Changing a nanobody against Deinococcus LexA

The target is the repressor LexA from Deinococcus: MASSLPELSGWLRERRRSLGLRQDEVARRTAEGGGEAGGVTQPYLSRLERGERPLSALTPARQDALRRALEISAGEWAARTGLPLLSPLSPEGQVPGGELLTRLELFRVPVRALATAGLPLSEDSGSVIDLELVPARDHRPGMLVLEVQGDSMTDPSGGGIRPGDRVYVDPGDLDLREGRVYVLHVPGLGLTVKRLRRYGEHLWLTSDNPDHPPVRPEEATVVGRVYFHQPRGVRL

The starting nanobody, numbered sequentially along its chain: EVQLVESGGGLVQTGDSLRLSCAASGSISSNADMAWFRQAPGKQRELVARVIPGVFIIYADFAKVRFTISRDTAKQTVYLQMSSLRPEDTAVYYCAVHQRGKTYWGQGTQVTVSS

Co-folded model of the target and the binder:
């Protein structure tokens, strides 16, 4: 549901003030983060905050730069404004022949290799190997994108989660439920992906590849639930 | 068997800092995963920050710049240093400990940020 122009104007002003930023500081941030294509001048920002111009009058590049300058997640921006943001990988123009492209809300999320050793990972470490473009409907705040390197979840037919595939992980979802897939840290083994299965009276964290031994839940720390599997494409 | 007691919440003004503490009673592993969650009125509980010793320190997008999680293993205590607080940070903040397949929750501490 989109907010009215007066509501959005107030929201922008309140957001800026909550960050302790002047209008000229926000303008500088947009120019630094978006260059000439993304820059929003201080006088223009003043008009936006006074409700004299709608946000939709800004180009997508300027909307994105403003969003980033105000430290607003793309999800909150879309929910509040009703304006989806295009990712850097989206086409800029119309498709020749008159068919209109649908705008997609995409989040840029760092991709890290799913390491078998228990090395600490940080946002700025050399462990980031790519950026994943995550649609808003699949985005969860704080999510991890991990590129799988082992075959523990590759089933005997060669299906399932294969090496090179990516998984989306919700580190806030710690509820263990039968059938669900989790990224785990196992001391001495490192990070792995397992499925929770019931065998008799007990729950086990199992591999879909039977060559990998199961783990008891009490032997592992749940990093988070795998809620999406992004298979790696095959170039032909 | 594990009890968690949060402290350090309160009423502050926009731009202020707060430090939340969560002390665990009972036995927790030095490898136990400790986290802060928050729940604003009418919203679902959401992750703020989480420390998995030797593996990850994870922050929600809204927390990455302004909040720092840390842990004192000897005191069995996790901290959340919150700076540049904003009205949208108003929520009940919960401590959580996950170990041996089970998650323990504290009762929560209220943080209110006025304009």
């Amino acid at each position: 549901m989109a907010s009215s122009l007066p509501e959005l104007s107030g929201w922008l002003r309140e957001r800026r003030r909550s960050l302790g930023l002047r209008q000229d500081e926000v303008a500088r941030r947009t120019a630094e983060g978006g260059g000439e294509a993304g820059g929003v001048t201080q006088p223009y920002l003043s008009r936006l905050e006074r409700g004299e111009r709608p946000l939709s009058a800004l180009t997508p590049a300027r909307q994105d730069a403003l969003r980033r300058a105000l430290e607003i997640s793309a999800g909150e921006w879309a929910a509040r404004t009703g304006l989806p943001l295009l990712s850097p990988l989206s086409p800029e123009g119309q498709v020749p022949g008159g068919e209109l492209l649908t705008r997609l809300e995409l989040f840029r999320v760092p991709v890290r290799a799913l390491a078998t050793a228990g090395l600490p990972l940080s946002e700025d470490s050399g462990s980031v190997i790519d950026l994943e473009l995550v649609p808003a409907r699949d985005h969860r705040p704080g999510m991890l994108v991990l590129e799988v390197q082992g075959d523990s979840m590759t089933d005997p037919s060669g299906g399932g989660i294969r090496p090179g595939d990516r998984v989306y992980v919700d580190p806030g979802d710690l509820d263990l439920r039968e059938g669900r897939v989790y990224v785990l840290h196992v001391p001495g083994l490192g990070l792995t992906v397992k499925r929770l299965r019931r065998y008799g009276e007990h729950l086990w964290l199992t591999s879909d590849n039977p060559d990998h031994p199961p783990v008891r839940p009490e032997e592992a720390t749940v990093v988070g639930r795998v809620y999406f599997h992004q298979p790696r494409g095959v170039r032909l | 068997e594990v009890q968690l007691v949060e402290s350090g919440g309160g009423l502050v003004q926009t731009g202020d800092s707060l430090r939340l503490s969560c002390a665990a009673s009972g036995s927790i592993s030095s490898n136990a995963d400790m986290a802060w969650f928050r729940q604003a009125p009418g919203k679902q509980r959401e992750l703020v920050a989480r420390v998995i010793p030797g593996v990850f320190i994870i922050y929600a997008d809204f927390a990455k710049v302004r909040f720092t999680i840390s842990r004192d293993t000897a005191k069995q205590t996790v901290y959340l240093q919150m700076s540049s607080l904003r009205p949208e940070d108003t929520a009940v903040y919960y401590c959580a400990v996950h170990q041996r397949g089970k998650t323990y929750w504290g009762q929560g501490t209220q943080v209110t940020v006025s304009s």

All structures here are computed, and every effect on binding is a prediction from the modelled interface rather than a measurement.

Q: What happens when the binder's CDR3 changes from G to E at position 101?

A: Predicted affinity is about the same, so the starting design stays. Glycine only grazes target L176, P217 and E218. Glutamate rests against L176 and P217 but brings its negative charge near E218, which may cancel the benefit. The pose also shifts, and binder I52 loses target V223.

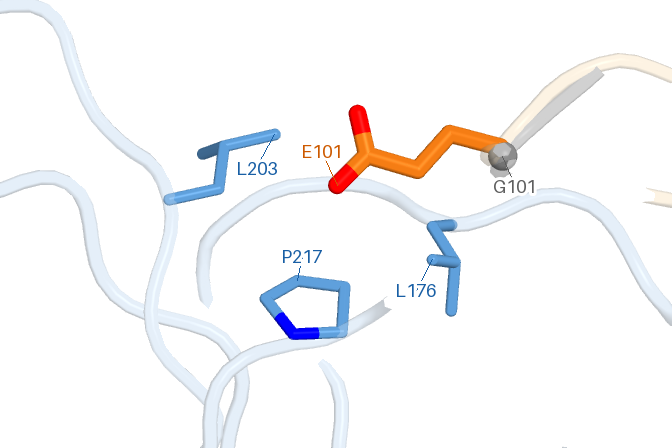
G to E at position 101 near target L176, L203 and P217, with the old side chain gray, the new one orange and target residues blue. Here and below, any dashes link polar atoms that lie close in one sampled model; a bond that most other predictions lack is treated as absent in the text.

Q: How does G to Y at position 54, in CDR2, fare?

A: It is a predicted loss. Glycine lightly touches the target's G118, L119 and P120. A large ring may fit poorly there, but the mutant cannot be placed reliably enough to tell.

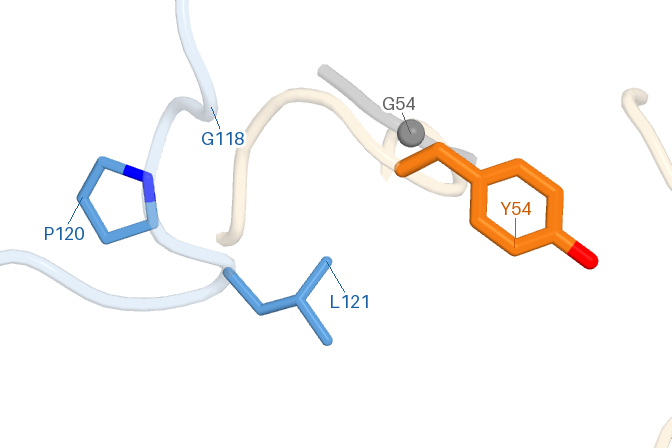
G to Y at position 54, near target G118, P120 and L121.

Q: What about R to Y at position 50, also in CDR2?

A: Predicted affinity is lower. Arginine hydrogen-bonds to the backbone of target P171, V222 and V223 and lies against L174 and V223. The mutant's pose is uncertain, but a single tyrosine hydroxyl probably cannot replace arginine's several hydrogen-bond donors.

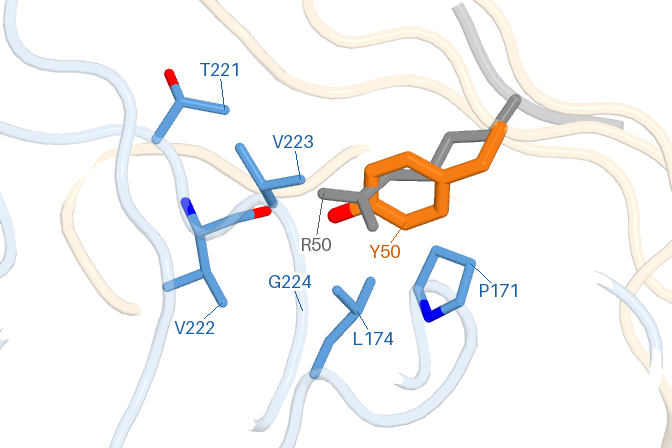
R to Y at position 50, overlaid on the earlier pose near target P171, V222 and V223.

Q: What does G to L at position 101 do?

A: It gives a predicted gain and becomes the best design so far. Where glycine made only glancing contact, leucine packs against target L176, L203 and P217. This nonpolar patch seems to suit a side chain that covers it without glutamate's charge. Binder framework residue D61 also gains a hydrogen bond to target H139.

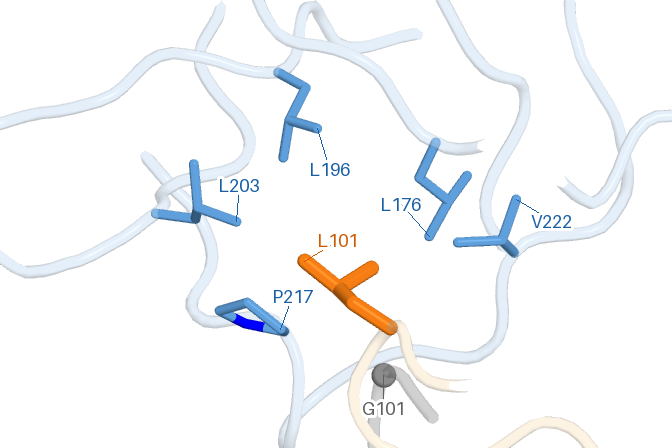
G to L at position 101, near target L176, L203 and P217.

Q: With L101 in place, what follows from T to G at position 103, in CDR3?

A: The predicted effect is neutral, and the change is not kept. Threonine just brushes target L174 and glycine makes no lasting contact, so there is apparently little to lose.

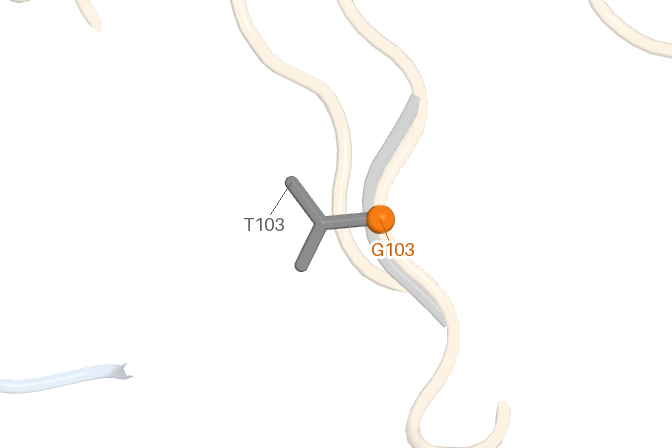
T to G at position 103, with no target residue near enough to draw.

Q: How does R to Y at position 50 fare in the design carrying L101?

A: The predicted loss is large. The change removes the arginine that bonds to the backbone of target P171, V222 and V223, and no dependable pose emerges. The added CDR3 packing does not appear to substitute for those bonds.

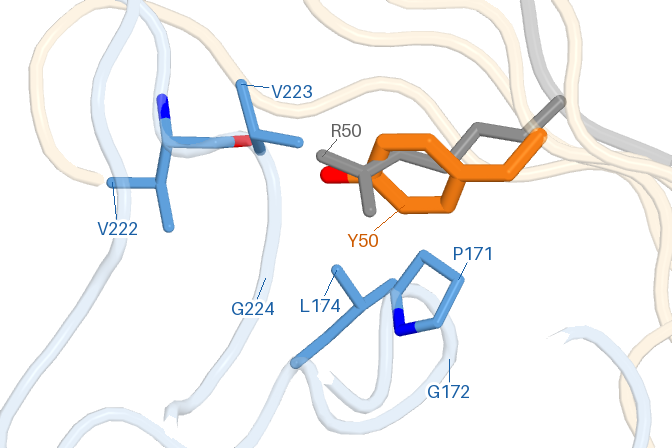
R to Y at position 50, overlaid on the earlier pose near target P171, G172, V222 and V223.

Q: What if CDR2 takes both P to V at position 53 and I to L at position 58?

A: The predicted effect is negative. Binder P53 has no stable target contact, while I58 sits against target P171. Losing proline's rigidity or isoleucine's shape could matter, but the mutant's placement is unclear and the two changes cannot be separated.

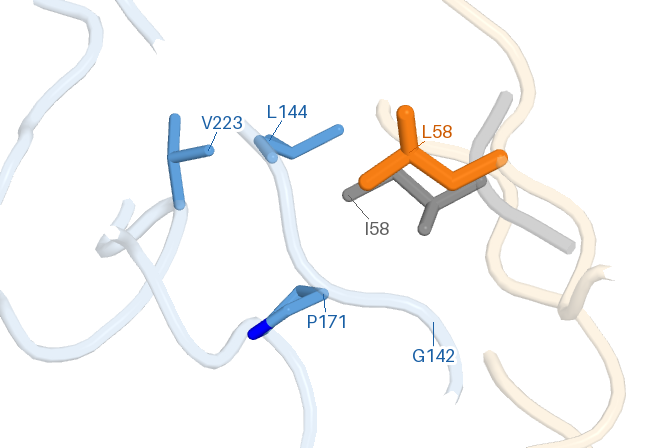
I to L at position 58, near target G142, L144, P171 and V223.

Q: What comes of T to H at position 103?

A: Predicted affinity is lower. Threonine scarcely reaches target L174, and histidine's contacts cannot be assigned with confidence. Since glycine is tolerated, the trouble may be accommodating the ring rather than losing threonine.

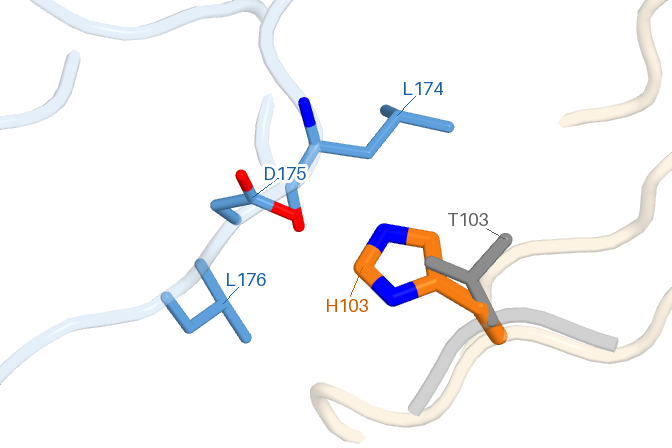
T to H at position 103, near target L174, D175 and L176.

Q: And G to A at position 54?

A: Predicted affinity is essentially unchanged, so glycine stays. Glycine grazes target G118, and alanine holds no steady contact. A methyl group seems to fit without adding anything.

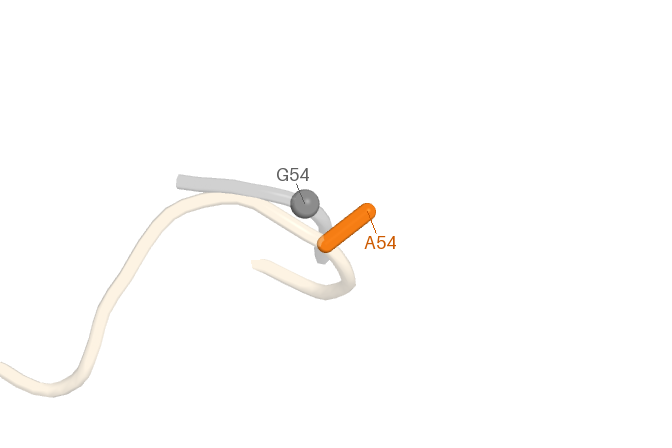
G to A at position 54, with no target residue near enough to draw.

Q: What is the effect of D to N at position 33, in CDR1?

A: The result is a predicted loss. Aspartate only skims target T221 and V222. Asparagine keeps its size and removes its charge, but the mutant has no trustworthy pose, and the contacts do not explain the outcome.

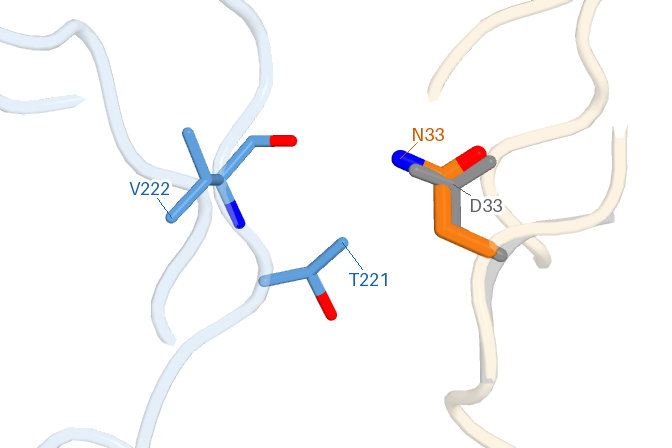
D to N at position 33, overlaid on the earlier pose near target T221 and V222.

Q: How do V to N at position 55 and I to V at position 58 fare together?

A: Their predicted effect is negative. In CDR2, V55 rests on target H185 and I58 on target P171. One change adds polarity and the other shortens a side chain, so either might weaken packing, though the new contacts are uncertain.

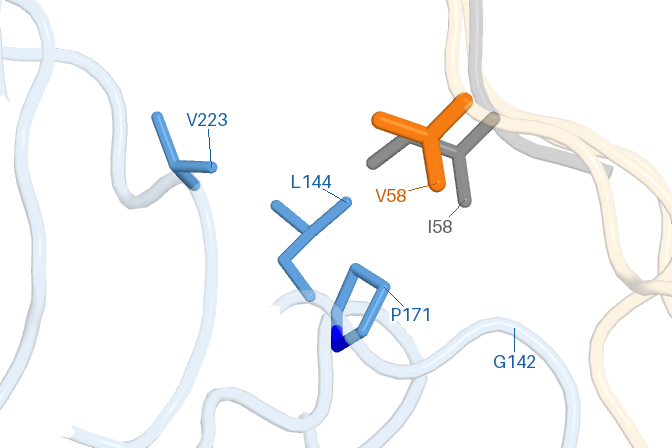
I to V at position 58, near target G142, L144, P171 and V223.

Q: What happens with N to L at position 31, in CDR1?

A: Predicted affinity is higher, and this mutant is now the best design so far. The backbone hydrogen bond to target T221 remains, while leucine adds packing against target P187, E219 and A220. That extra buried surface probably outweighs the contact lost between binder F56 and target V223.

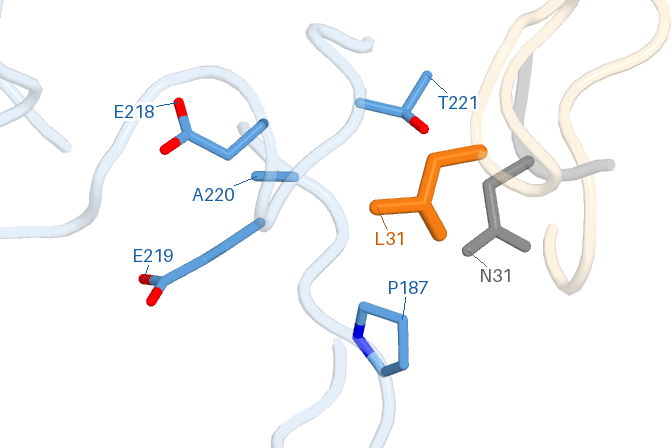
N to L at position 31, near target P187, E219, A220 and T221.

Q: What about pairing I to L at position 52 with F to W at position 56, both in CDR2?

A: The pair brings a predicted gain, and both changes carry forward. Leucine touches target T221 and V223, as isoleucine did. Phenylalanine lay against target L121 and L144, whereas tryptophan spans L119, L121, H185 and L191. The broader ring is a plausible contributor, though this mutant does not isolate it.

Elsewhere, binder R50 gains packing with target L174 as binder F37 loses it. Binder P53 reaches target T221, and binder D61 hydrogen-bonds to the backbone of target G142.

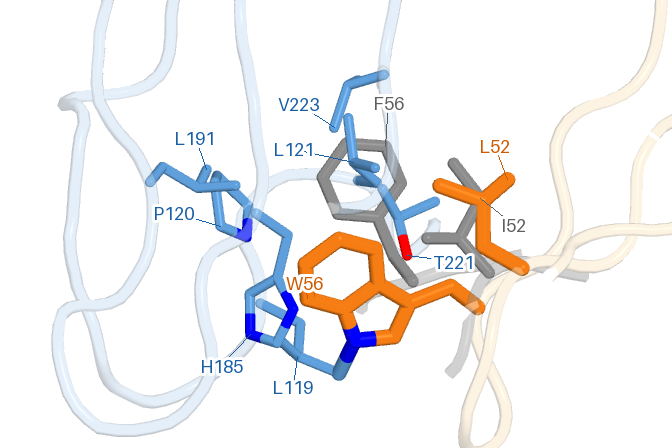
I to L at position 52 and F to W at position 56, near target L121, H185, L191, T221 and V223.

Q: What does V to D at position 55 do?

A: The predicted effect is positive, making this the best design so far. In this background, neither valine nor aspartate keeps a steady target contact, so direct contacts do not explain it. Neighboring binder W56 gains a hydrogen bond to the backbone of target L121, suggesting an indirect effect through the loop.

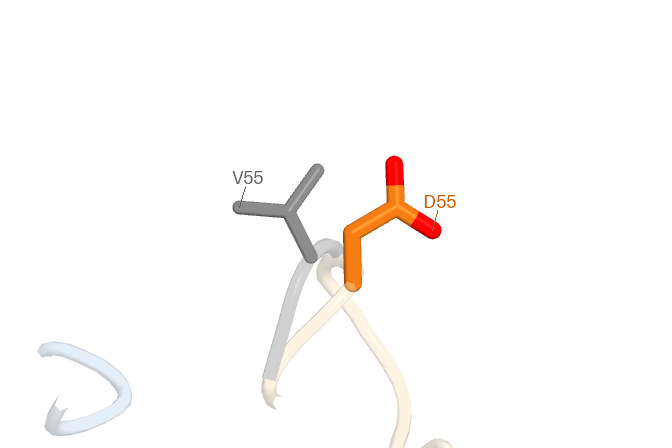
V to D at position 55, with no target residue near enough to draw.

Q: What follows from G to V at position 54 together with W to F at position 56?

A: Predicted affinity is lower. Tryptophan contacts target P120, L121, L144, L191 and V223 and hydrogen-bonds to the L121 backbone. Phenylalanine, whose ring has no donor, retains only packing with P120 and L121, and the pose shifts. Valine also loses glycine's faint touch on target P120. The smaller ring is a likely cause, but valine may contribute.

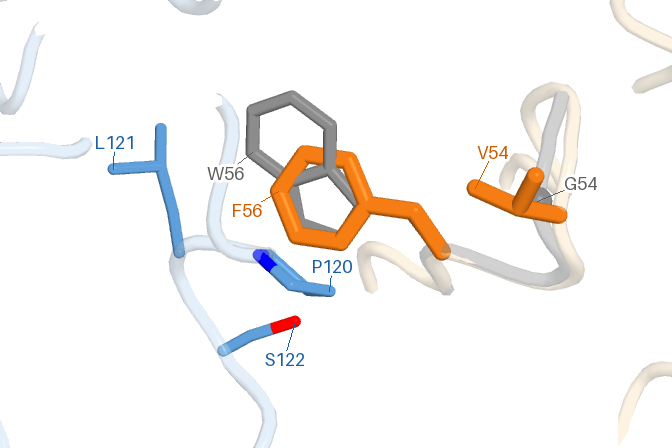
G to V at position 54 and W to F at position 56, near target P120, L121 and S122.

Q: How about G to L at position 54 with R to N at position 100, in CDR3?

A: There is no clear predicted gain or loss, and neither change is kept. Position 54 trades a slight contact with target P120 for one with H185. Asparagine packs against target E218 as arginine did, suggesting that the positive charge is dispensable, unless the two changes offset each other.

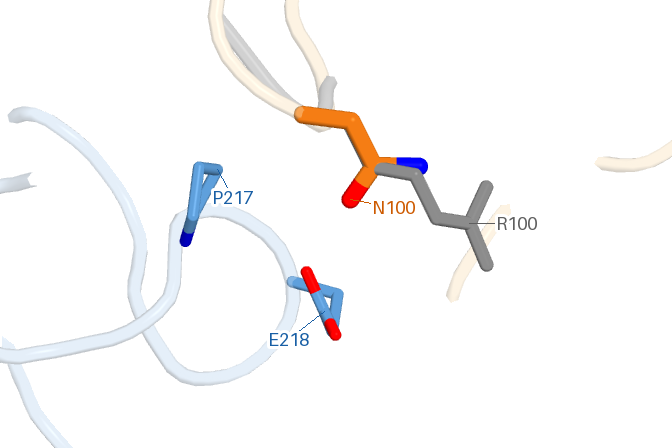
R to N at position 100, near target P217 and E218.

Q: What comes of L to S at position 31?

A: It produces a predicted loss, so leucine stays. Serine preserves the backbone hydrogen bond to target T221 but gives up P187, E219 and A220, although binder W56 picks up target L119. This supports the inference that leucine's value lies in its side-chain packing.

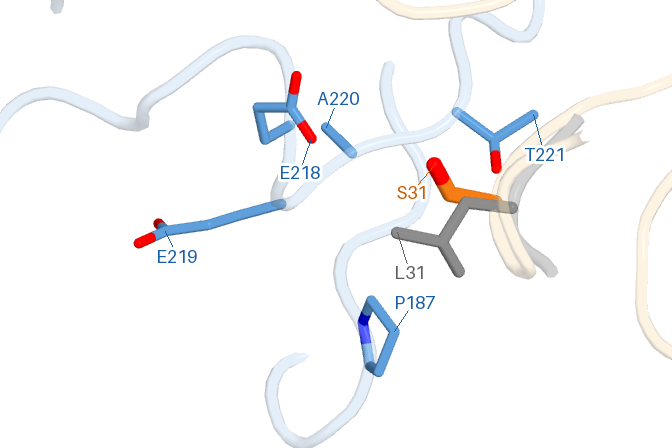
L to S at position 31, near target P187, E219, A220 and T221.

The best design overall carries L31, L52, D55, W56 and L101, and its predicted affinity is far higher than the starting nanobody's, with a confidently modelled interface. Its sequence is: EVQLVESGGGLVQTGDSLRLSCAASGSISSLADMAWFRQAPGKQRELVARVLPGDWIIYADFAKVRFTISRDTAKQTVYLQMSSLRPEDTAVYYCAVHQRLKTYWGQGTQVTVSS

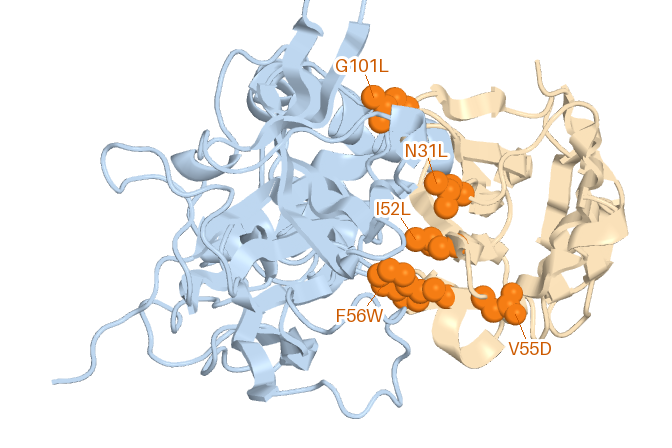
The final complex, with the target pale blue, the binder pale orange and side chains that differ from the start as orange spheres.

Against this target, the predictions favor nonpolar packing around hydrogen bonds to the target's backbone. They favor arginine at binder position 50 for the backbone of target P171, V222 and V223, leucine at 101 for the target's L176, L203 and P217 patch, and leucine at 31 for target P187, E219 and A220. Tryptophan at 56, introduced alongside leucine at 52, covers the nonpolar surface around target L121, and aspartate at 55 appears to help indirectly. The binder's framework contributes too: F37 and L47 meet target G172, D61 bonds to target H139 and G142, and K64 forms a salt bridge with target E123.

In the binder, the predictions disfavor tyrosine at 50 or 54, histidine at 103, asparagine at 33 and serine at 31, while glutamate at 101 offers no advantage. They also lean toward keeping P53 and I58, though that evidence comes only from paired changes.